Researcher: The surface in question is a stretch of helices and adjoining loops on a PRD domain-containing protein from Ensifer.

The target sequence is MGKAVRSRTGIVTPDDFKQIECVFREMVQERHLAFDSDEAVTLAAHLISLFQSGIHDHDALKQIAG

The starting minibinder, 80 residues long, is NSEKIERILYGAILIKQAIPLFKNNRSMLEAILEILEDVIEELREMLKEIDEDEEEEKKAIKKALKELEEAYEKVKKKLQ

The two are predicted to dock like this:
């Protein structure tokens, strides 16, 4: 079912969240954080803020937030 | 299934953190609502399949479900 054919029009699509989630999961695993720890919550907020500011590249997100 | 549960719980935390950041962005809140529906359904399905002796994971999923369902209703109300 390919209903989201116009997902490129904004930075706030489900695909955008999936990309941020991928980065978040990798960093949580690399830092050995519990998924619900305060550190993980802070990291999630930081990644979303960076993404909203225009930083969408997977490697750039990891480098700046790391 | 443990890896899949962790992925979904990571996504749930991310979504929960996104809501206050985008409270004034209708288009983003609509996207979050769609993601919440999918994540809530997936967590409910996983809760049915998770073994009783995995109490810590089960408790985490139930907590996340409650928080996401509350967040879902808040976002839905704002979009009306």
């Amino acid at each position: 079912m390919g209903k989201a054919v116009r997902s490129r029009t904004g930075i706030v699509t489900p695909d955008d969240f999936k990309q941020i989630e991928c980065v978040f999961r990798e960093m949580v695993q690399e830092r050995h954080l519990a998924f619900d720890s305060d550190e993980a919550v802070t990291l999630a907020a930081h990644l979303i803020s960076l993404f909203q500011s225009g930083i969408h590249d997977h490697d750039a997100l990891k480098q700046i937030a790391g | 299934n443990s890896e899949k549960i962790e992925r979904i719980l990571y996504g749930a935390i991310l979504i929960k953190q996104a809501i206050p950041l985008f409270k004034n962005n209708r288009s983003m809140l609509e996207a979050i609502l769609e993601i919440l529906e999918d994540v809530i359904e997936e967590l409910r399905e996983m809760l049915k399949e998770i073994d009783e002796d995995e109490e810590e994971e089960k408790k985490a999923i139930k907590k996340a479900l409650k928080e996401l369902e509350e967040a879902y209703e808040k976002v839905k109300k704002k979009l009306q």

Modeller: Every structure and outcome here is computed, with no measured affinities behind them. Substitutions are in the binder, and each trial is compared with the working design, the best so far.

Researcher: Does p.Glu6Leu + p.Leu9Gly + p.Tyr10Val + p.Ile13Thr reduce affinity?

Modeller: No, predicted affinity rises, and this becomes the working design. The start has no reliable placement. Now the binder's first helix settles: Leu6 meets target Gln29, Val10 lies against Phe24, Arg25 and Val28, and Gly9 grazes Phe35. Thr13 touches target Phe24 and Val41 and hydrogen-bonds to Phe35's backbone. The substitutions share the credit.

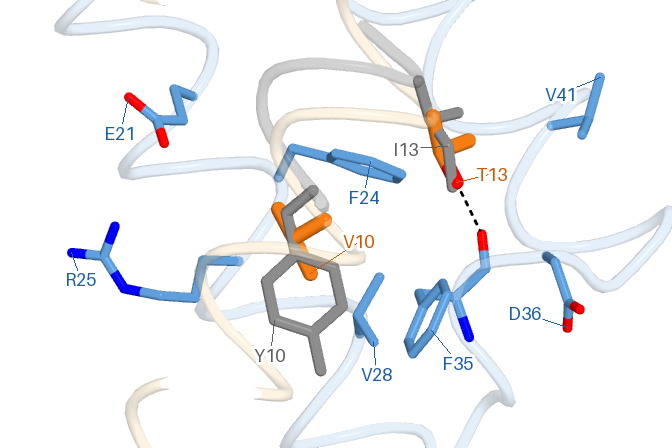
Binder p.Tyr10Val and p.Ile13Thr near target Phe24, Val28 and Phe35, with old side chains gray, new ones orange and target residues blue. Throughout, dashed lines are the polar contacts of just the one model drawn; the text goes by what most predictions agree on, which may be fewer bonds.

Researcher: Briefly, how does p.Leu14Glu + p.Leu21Tyr + p.Phe22Arg change binding?

Modeller: It sharply erodes predicted binding, leaving no dependable pose. Binder Leu14 sits among target Phe17, Ile20, Glu21, Phe24, Ala44 and Ile48, while Leu21 and Phe22 also cover Ile48. Charges probably suit this greasy surface poorly.

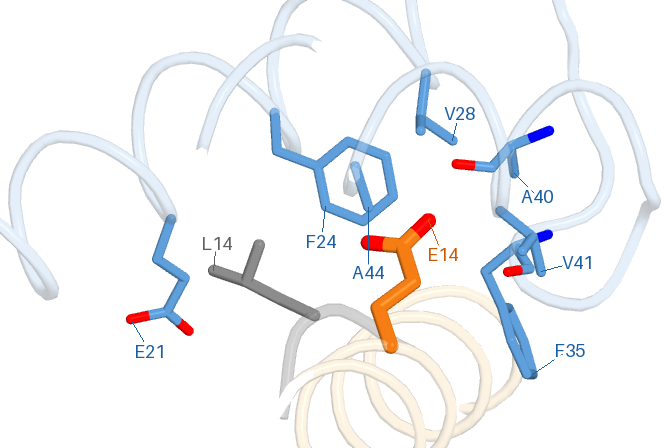
Binder p.Leu14Glu, overlaid on the earlier pose, near target Glu21, Phe24 and Ala44.

Researcher: Gain, loss or no change from p.Thr13Ile + p.Asn25Asp?

Modeller: A predicted loss, with placement uncertain. Isoleucine lacks the hydroxyl that could bond to target Phe35's backbone, though the new charge at binder loop position 25, beside target Ile11, may also matter.

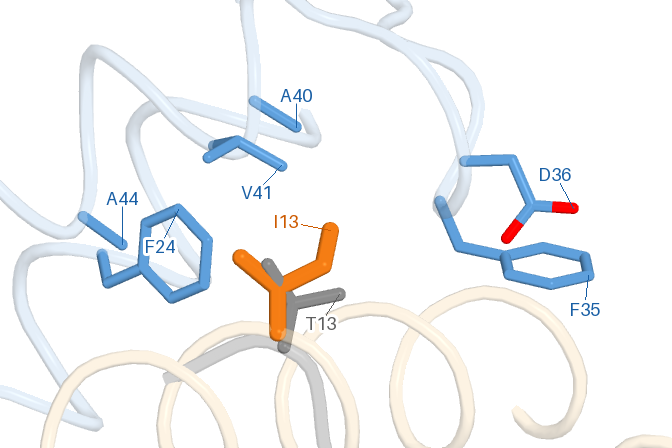
Binder p.Thr13Ile near target Phe24, Phe35 and Val41.

Researcher: Might p.Thr13His + p.Leu14Ile + p.Ala31Val + p.Glu34Asp bind more poorly?

Modeller: Yes, much poorer binding is expected, without a credible pose. Reshaping the closely surrounded binder Thr13 and Leu14 may spoil their fit, but Ala31, against target Pro14, and Glu34, skimming Lys18, change too.

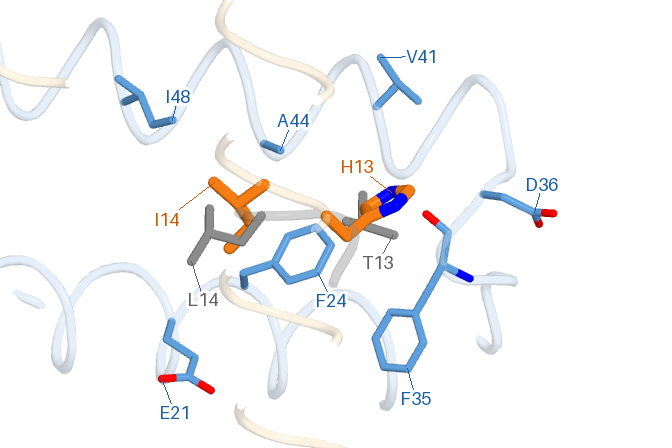
Binder p.Leu14Ile and p.Thr13His near target Phe24, Phe35 and Ile48.

Researcher: Does p.Met28Asn reduce binding?

Modeller: No, it increases predicted binding and is kept. Methionine, in the binder's second helix, simply leans on target Val12. Asparagine also reaches Ile11 and hydrogen-bonds to Val12's backbone, plausibly securing that loop. Binder Arg7 also loses an unfavorable closeness to target Arg25.

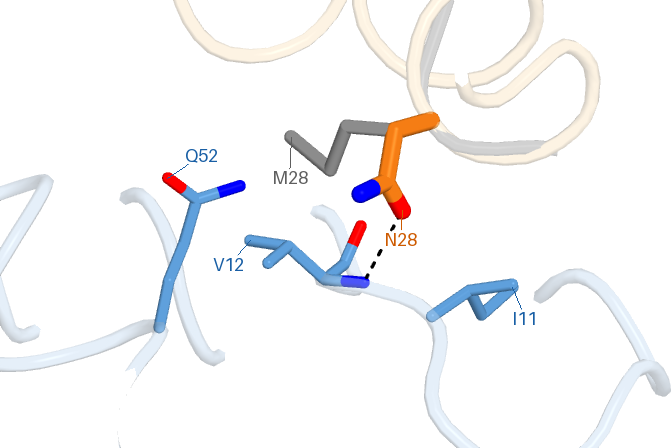
Binder p.Met28Asn near target Ile11 and Val12, with the old binder overlaid on the new pose.

Researcher: Does p.Ile32Leu lower affinity?

Modeller: No, modelled affinity rises greatly, so it stays. Both side chains touch target Phe17, but binder Ala31 now meets target Thr13 and Pro14, and Glu34 meets Pro14. Leucine may seat the second helix better.

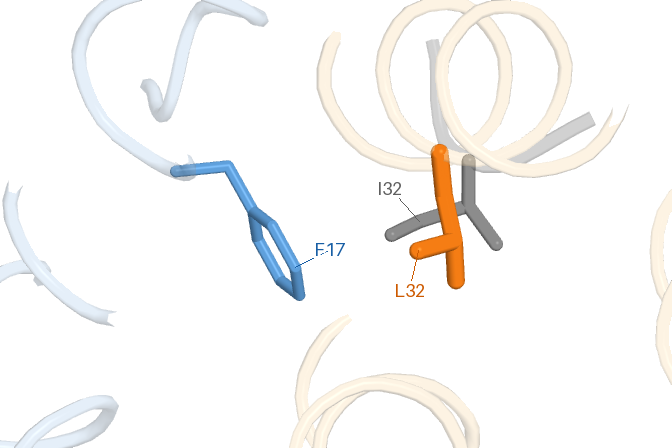
Binder p.Ile32Leu beside target Phe17.

Researcher: What does p.Arg7Thr + p.Phe22Asp + p.Asn25Asp + p.Glu34Ala do?

Modeller: It badly erodes predicted binding, and the pose becomes unreliable. Binder Phe22 covers target Val12, Phe17, Ile48 and Gln52, so a small acid there is a likely culprit. The other replaced residues have fewer contacts, but cannot be cleared.

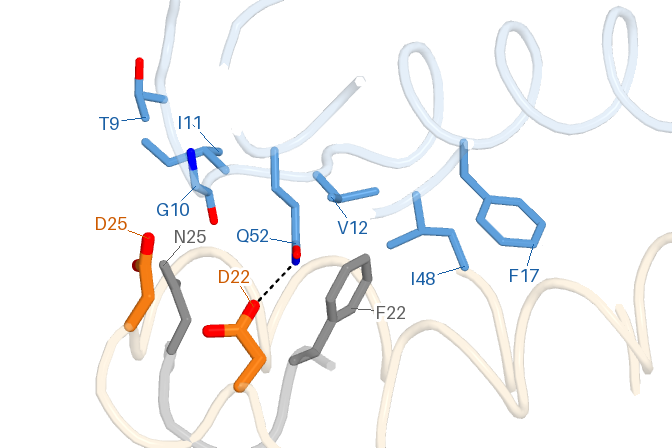
Binder p.Phe22Asp and p.Asn25Asp near target Ile11, Val12 and Ile48.

Researcher: Gain, loss or no change from p.Leu21Ala + p.Phe22Tyr + p.Ala31Glu?

Modeller: A large predicted loss. Binder position 21 trades packing on target Ala45 and Ile48 for a backbone hydrogen bond to Gln52. Tyr22 loses target Phe17 and Ile48, and Glu31 shifts from Thr13 and Pro14 to Val12. Lost hydrophobic coverage probably outweighs the bond.

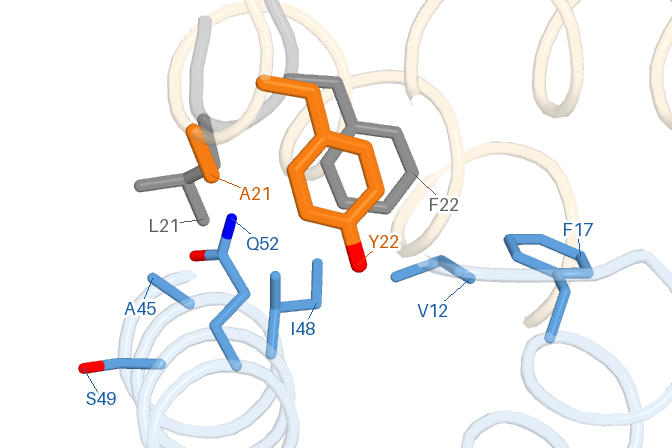
Binder p.Phe22Tyr and p.Leu21Ala near target Phe17, Ile48 and Gln52.

Researcher: Might p.Ile5Val + p.Thr13Ile + p.Leu21Ile + p.Asn25Ser bind less well?

Modeller: Yes, poorer binding is expected. Binder Ile13 touches more of the target, adding Asp36, but forfeits the hydrogen bond to Phe35. Val5 loses target Phe35 and Ser25 leaves the target loop, while Ile21 keeps leucine's contacts. Extra packing apparently fails to compensate.

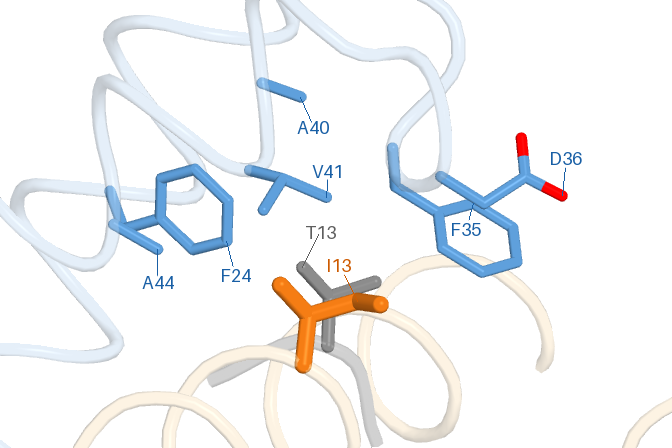
Binder p.Thr13Ile near target Phe35, Asp36 and Val41.

Researcher: Does p.Gly11Lys + p.Ala31Gln reduce binding?

Modeller: No, predicted binding increases greatly, and both carry forward. Binder Gly11 hardly reaches target Glu21, whereas lysine forms a salt bridge with it. Gln31 lies along target Val12 and Thr13, instead of alanine's Thr13 and Pro14. Either could contribute, and the gain comes despite binder Ala18 and Leu32 leaving target Phe17.

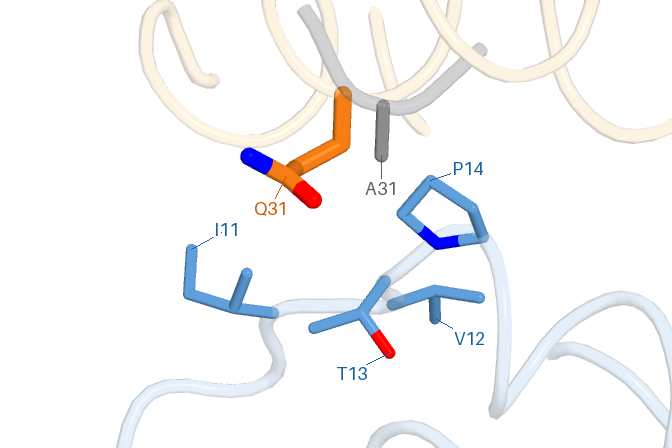
Binder p.Ala31Gln near target Val12, Thr13 and Pro14.

Researcher: Does p.Gln31Glu weaken affinity?

Modeller: Yes, predicted affinity falls steeply. Glutamate leaves target Val12 and Thr13 for Pro14, and the distant bridge from binder Lys11 to target Glu21 disappears. The shape is nearly unchanged, so the negative charge probably disturbs the whole pose.

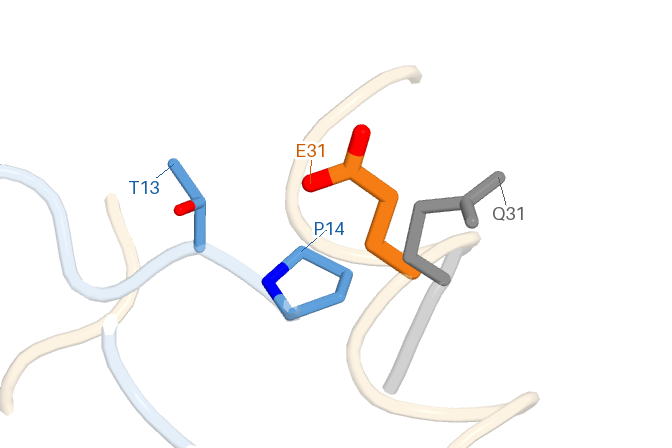
Binder p.Gln31Glu near target Thr13 and Pro14, with the old binder overlaid on the new pose.

Researcher: Briefly, what does p.Ala18Leu + p.Ile35Val do to binding?

Modeller: It erodes predicted binding. Binder Ala18 only brushes target Ile48; leucine engages Val12, Phe17 and Ile48, and binder Asp38 gains a salt bridge to target Lys18. However, the shorter Val35 loses target Thr13, and binder Gln17 leaves target Val41, Ala44 and Ala45. Those losses may dominate.

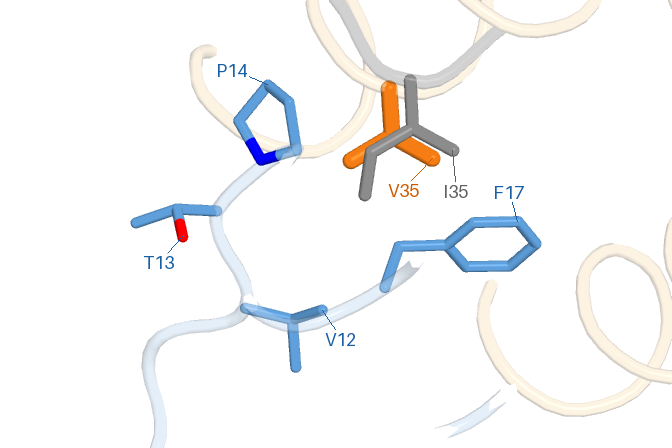
Binder p.Ile35Val near target Thr13, Pro14 and Phe17.

Researcher: Gain, loss or no change from p.Leu21Met?

Modeller: No real predicted change, so leucine stays. Methionine keeps target Ile48 and adds Ala45 and Ser49, but binder Phe22 loses target Gln52, perhaps cancelling the benefit.

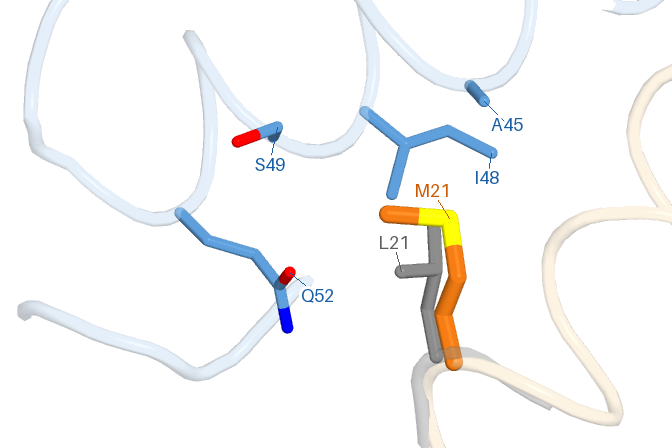
Binder p.Leu21Met near target Ala45, Ile48 and Ser49.

Researcher: Might p.Thr13Val + p.Ile15Phe + p.Gln17Lys + p.Leu21Phe bind more poorly?

Modeller: Yes, far poorer binding is expected. Binder Val13 lacks the hydrogen bond to target Phe35, and Lys17 only skims the surface where glutamine rests. Phe15 keeps target Phe17 and Phe21 adds Gln52, but binder Phe22 loses Ile48 and Gln52. No single cause is isolated.

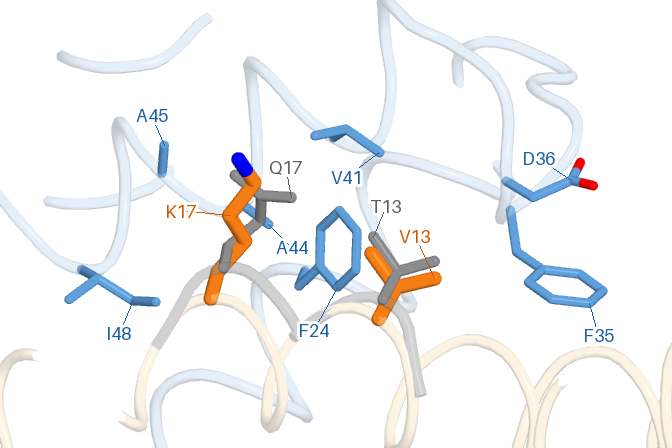
Binder p.Thr13Val and p.Gln17Lys near target Phe35, Val41 and Ala45.

Researcher: Does p.Gln17Tyr reduce binding?

Modeller: Yes, predicted binding drops heavily. Glutamine lies across target Val41, Ala44 and Ala45; tyrosine keeps only Val41, which binder Thr13 then loses. The ring seems too bulky where the helices approach closely.

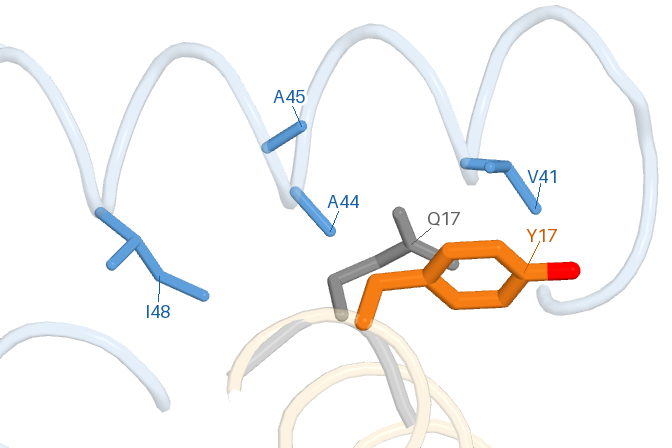
Binder p.Gln17Tyr near target Val41, Ala44 and Ala45.

Researcher: Does p.Ala18Met + p.Asp38Asn + p.Lys77Arg reduce affinity?

Modeller: No, predicted affinity increases, and all are kept. Binder Met18 reaches target Val12, Phe17 and Ile48, and Lys11 adds Phe17. Position 38 still just grazes target Pro14, and 77 makes no lasting contact. Methionine is the likeliest contributor, though leucine makes the same contacts in a losing combination, so filling this space guarantees nothing.

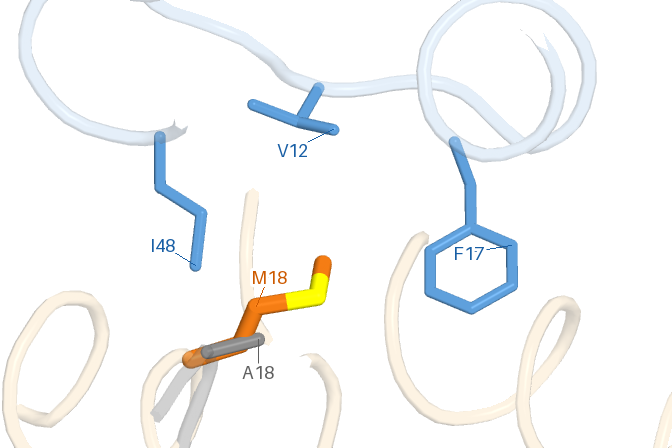
Binder p.Ala18Met near target Val12, Phe17 and Ile48.

Researcher: Which design is best overall?

Modeller: That last variant, predicted to bind far better than the start, with a confidently modelled interface.

Its sequence is NSEKILRIGVKATLIKQMIPLFKNNRSNLEQLLEILENVIEELREMLKEIDEDEEEEKKAIKKALKELEEAYEKVKRKLQ

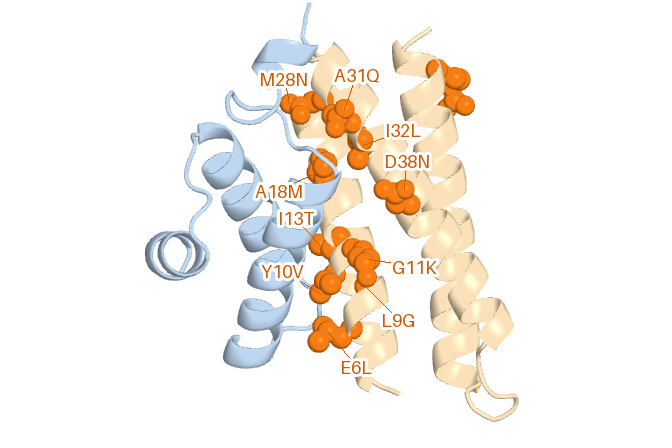
The final complex, with the target pale blue, the binder pale orange and side chains differing from the start as orange spheres.

Researcher: What does this target want from a binder?

Modeller: The predictions favor a hydrophobic first-helix face over target Phe17, Phe24 and Ile48: binder Leu14 centrally, supported by Val10, Met18, Phe22 and leucine or methionine at 21, with Ile5 and Leu6 against target Phe35. In the second helix, they favor Leu32, and Ile35 beside target Pro14.

Around that core, they favor precise polar partners: binder Thr13 and Asn28 bonding to target backbone, Lys11 pairing with target Glu21, and neutral glutamines at 17 and 31. The single substitutions warn against an acid at 31 or a bulky ring at 17. Combined substitutions suggest also avoiding charges at 14 and 22, or losing the hydroxyl at 13.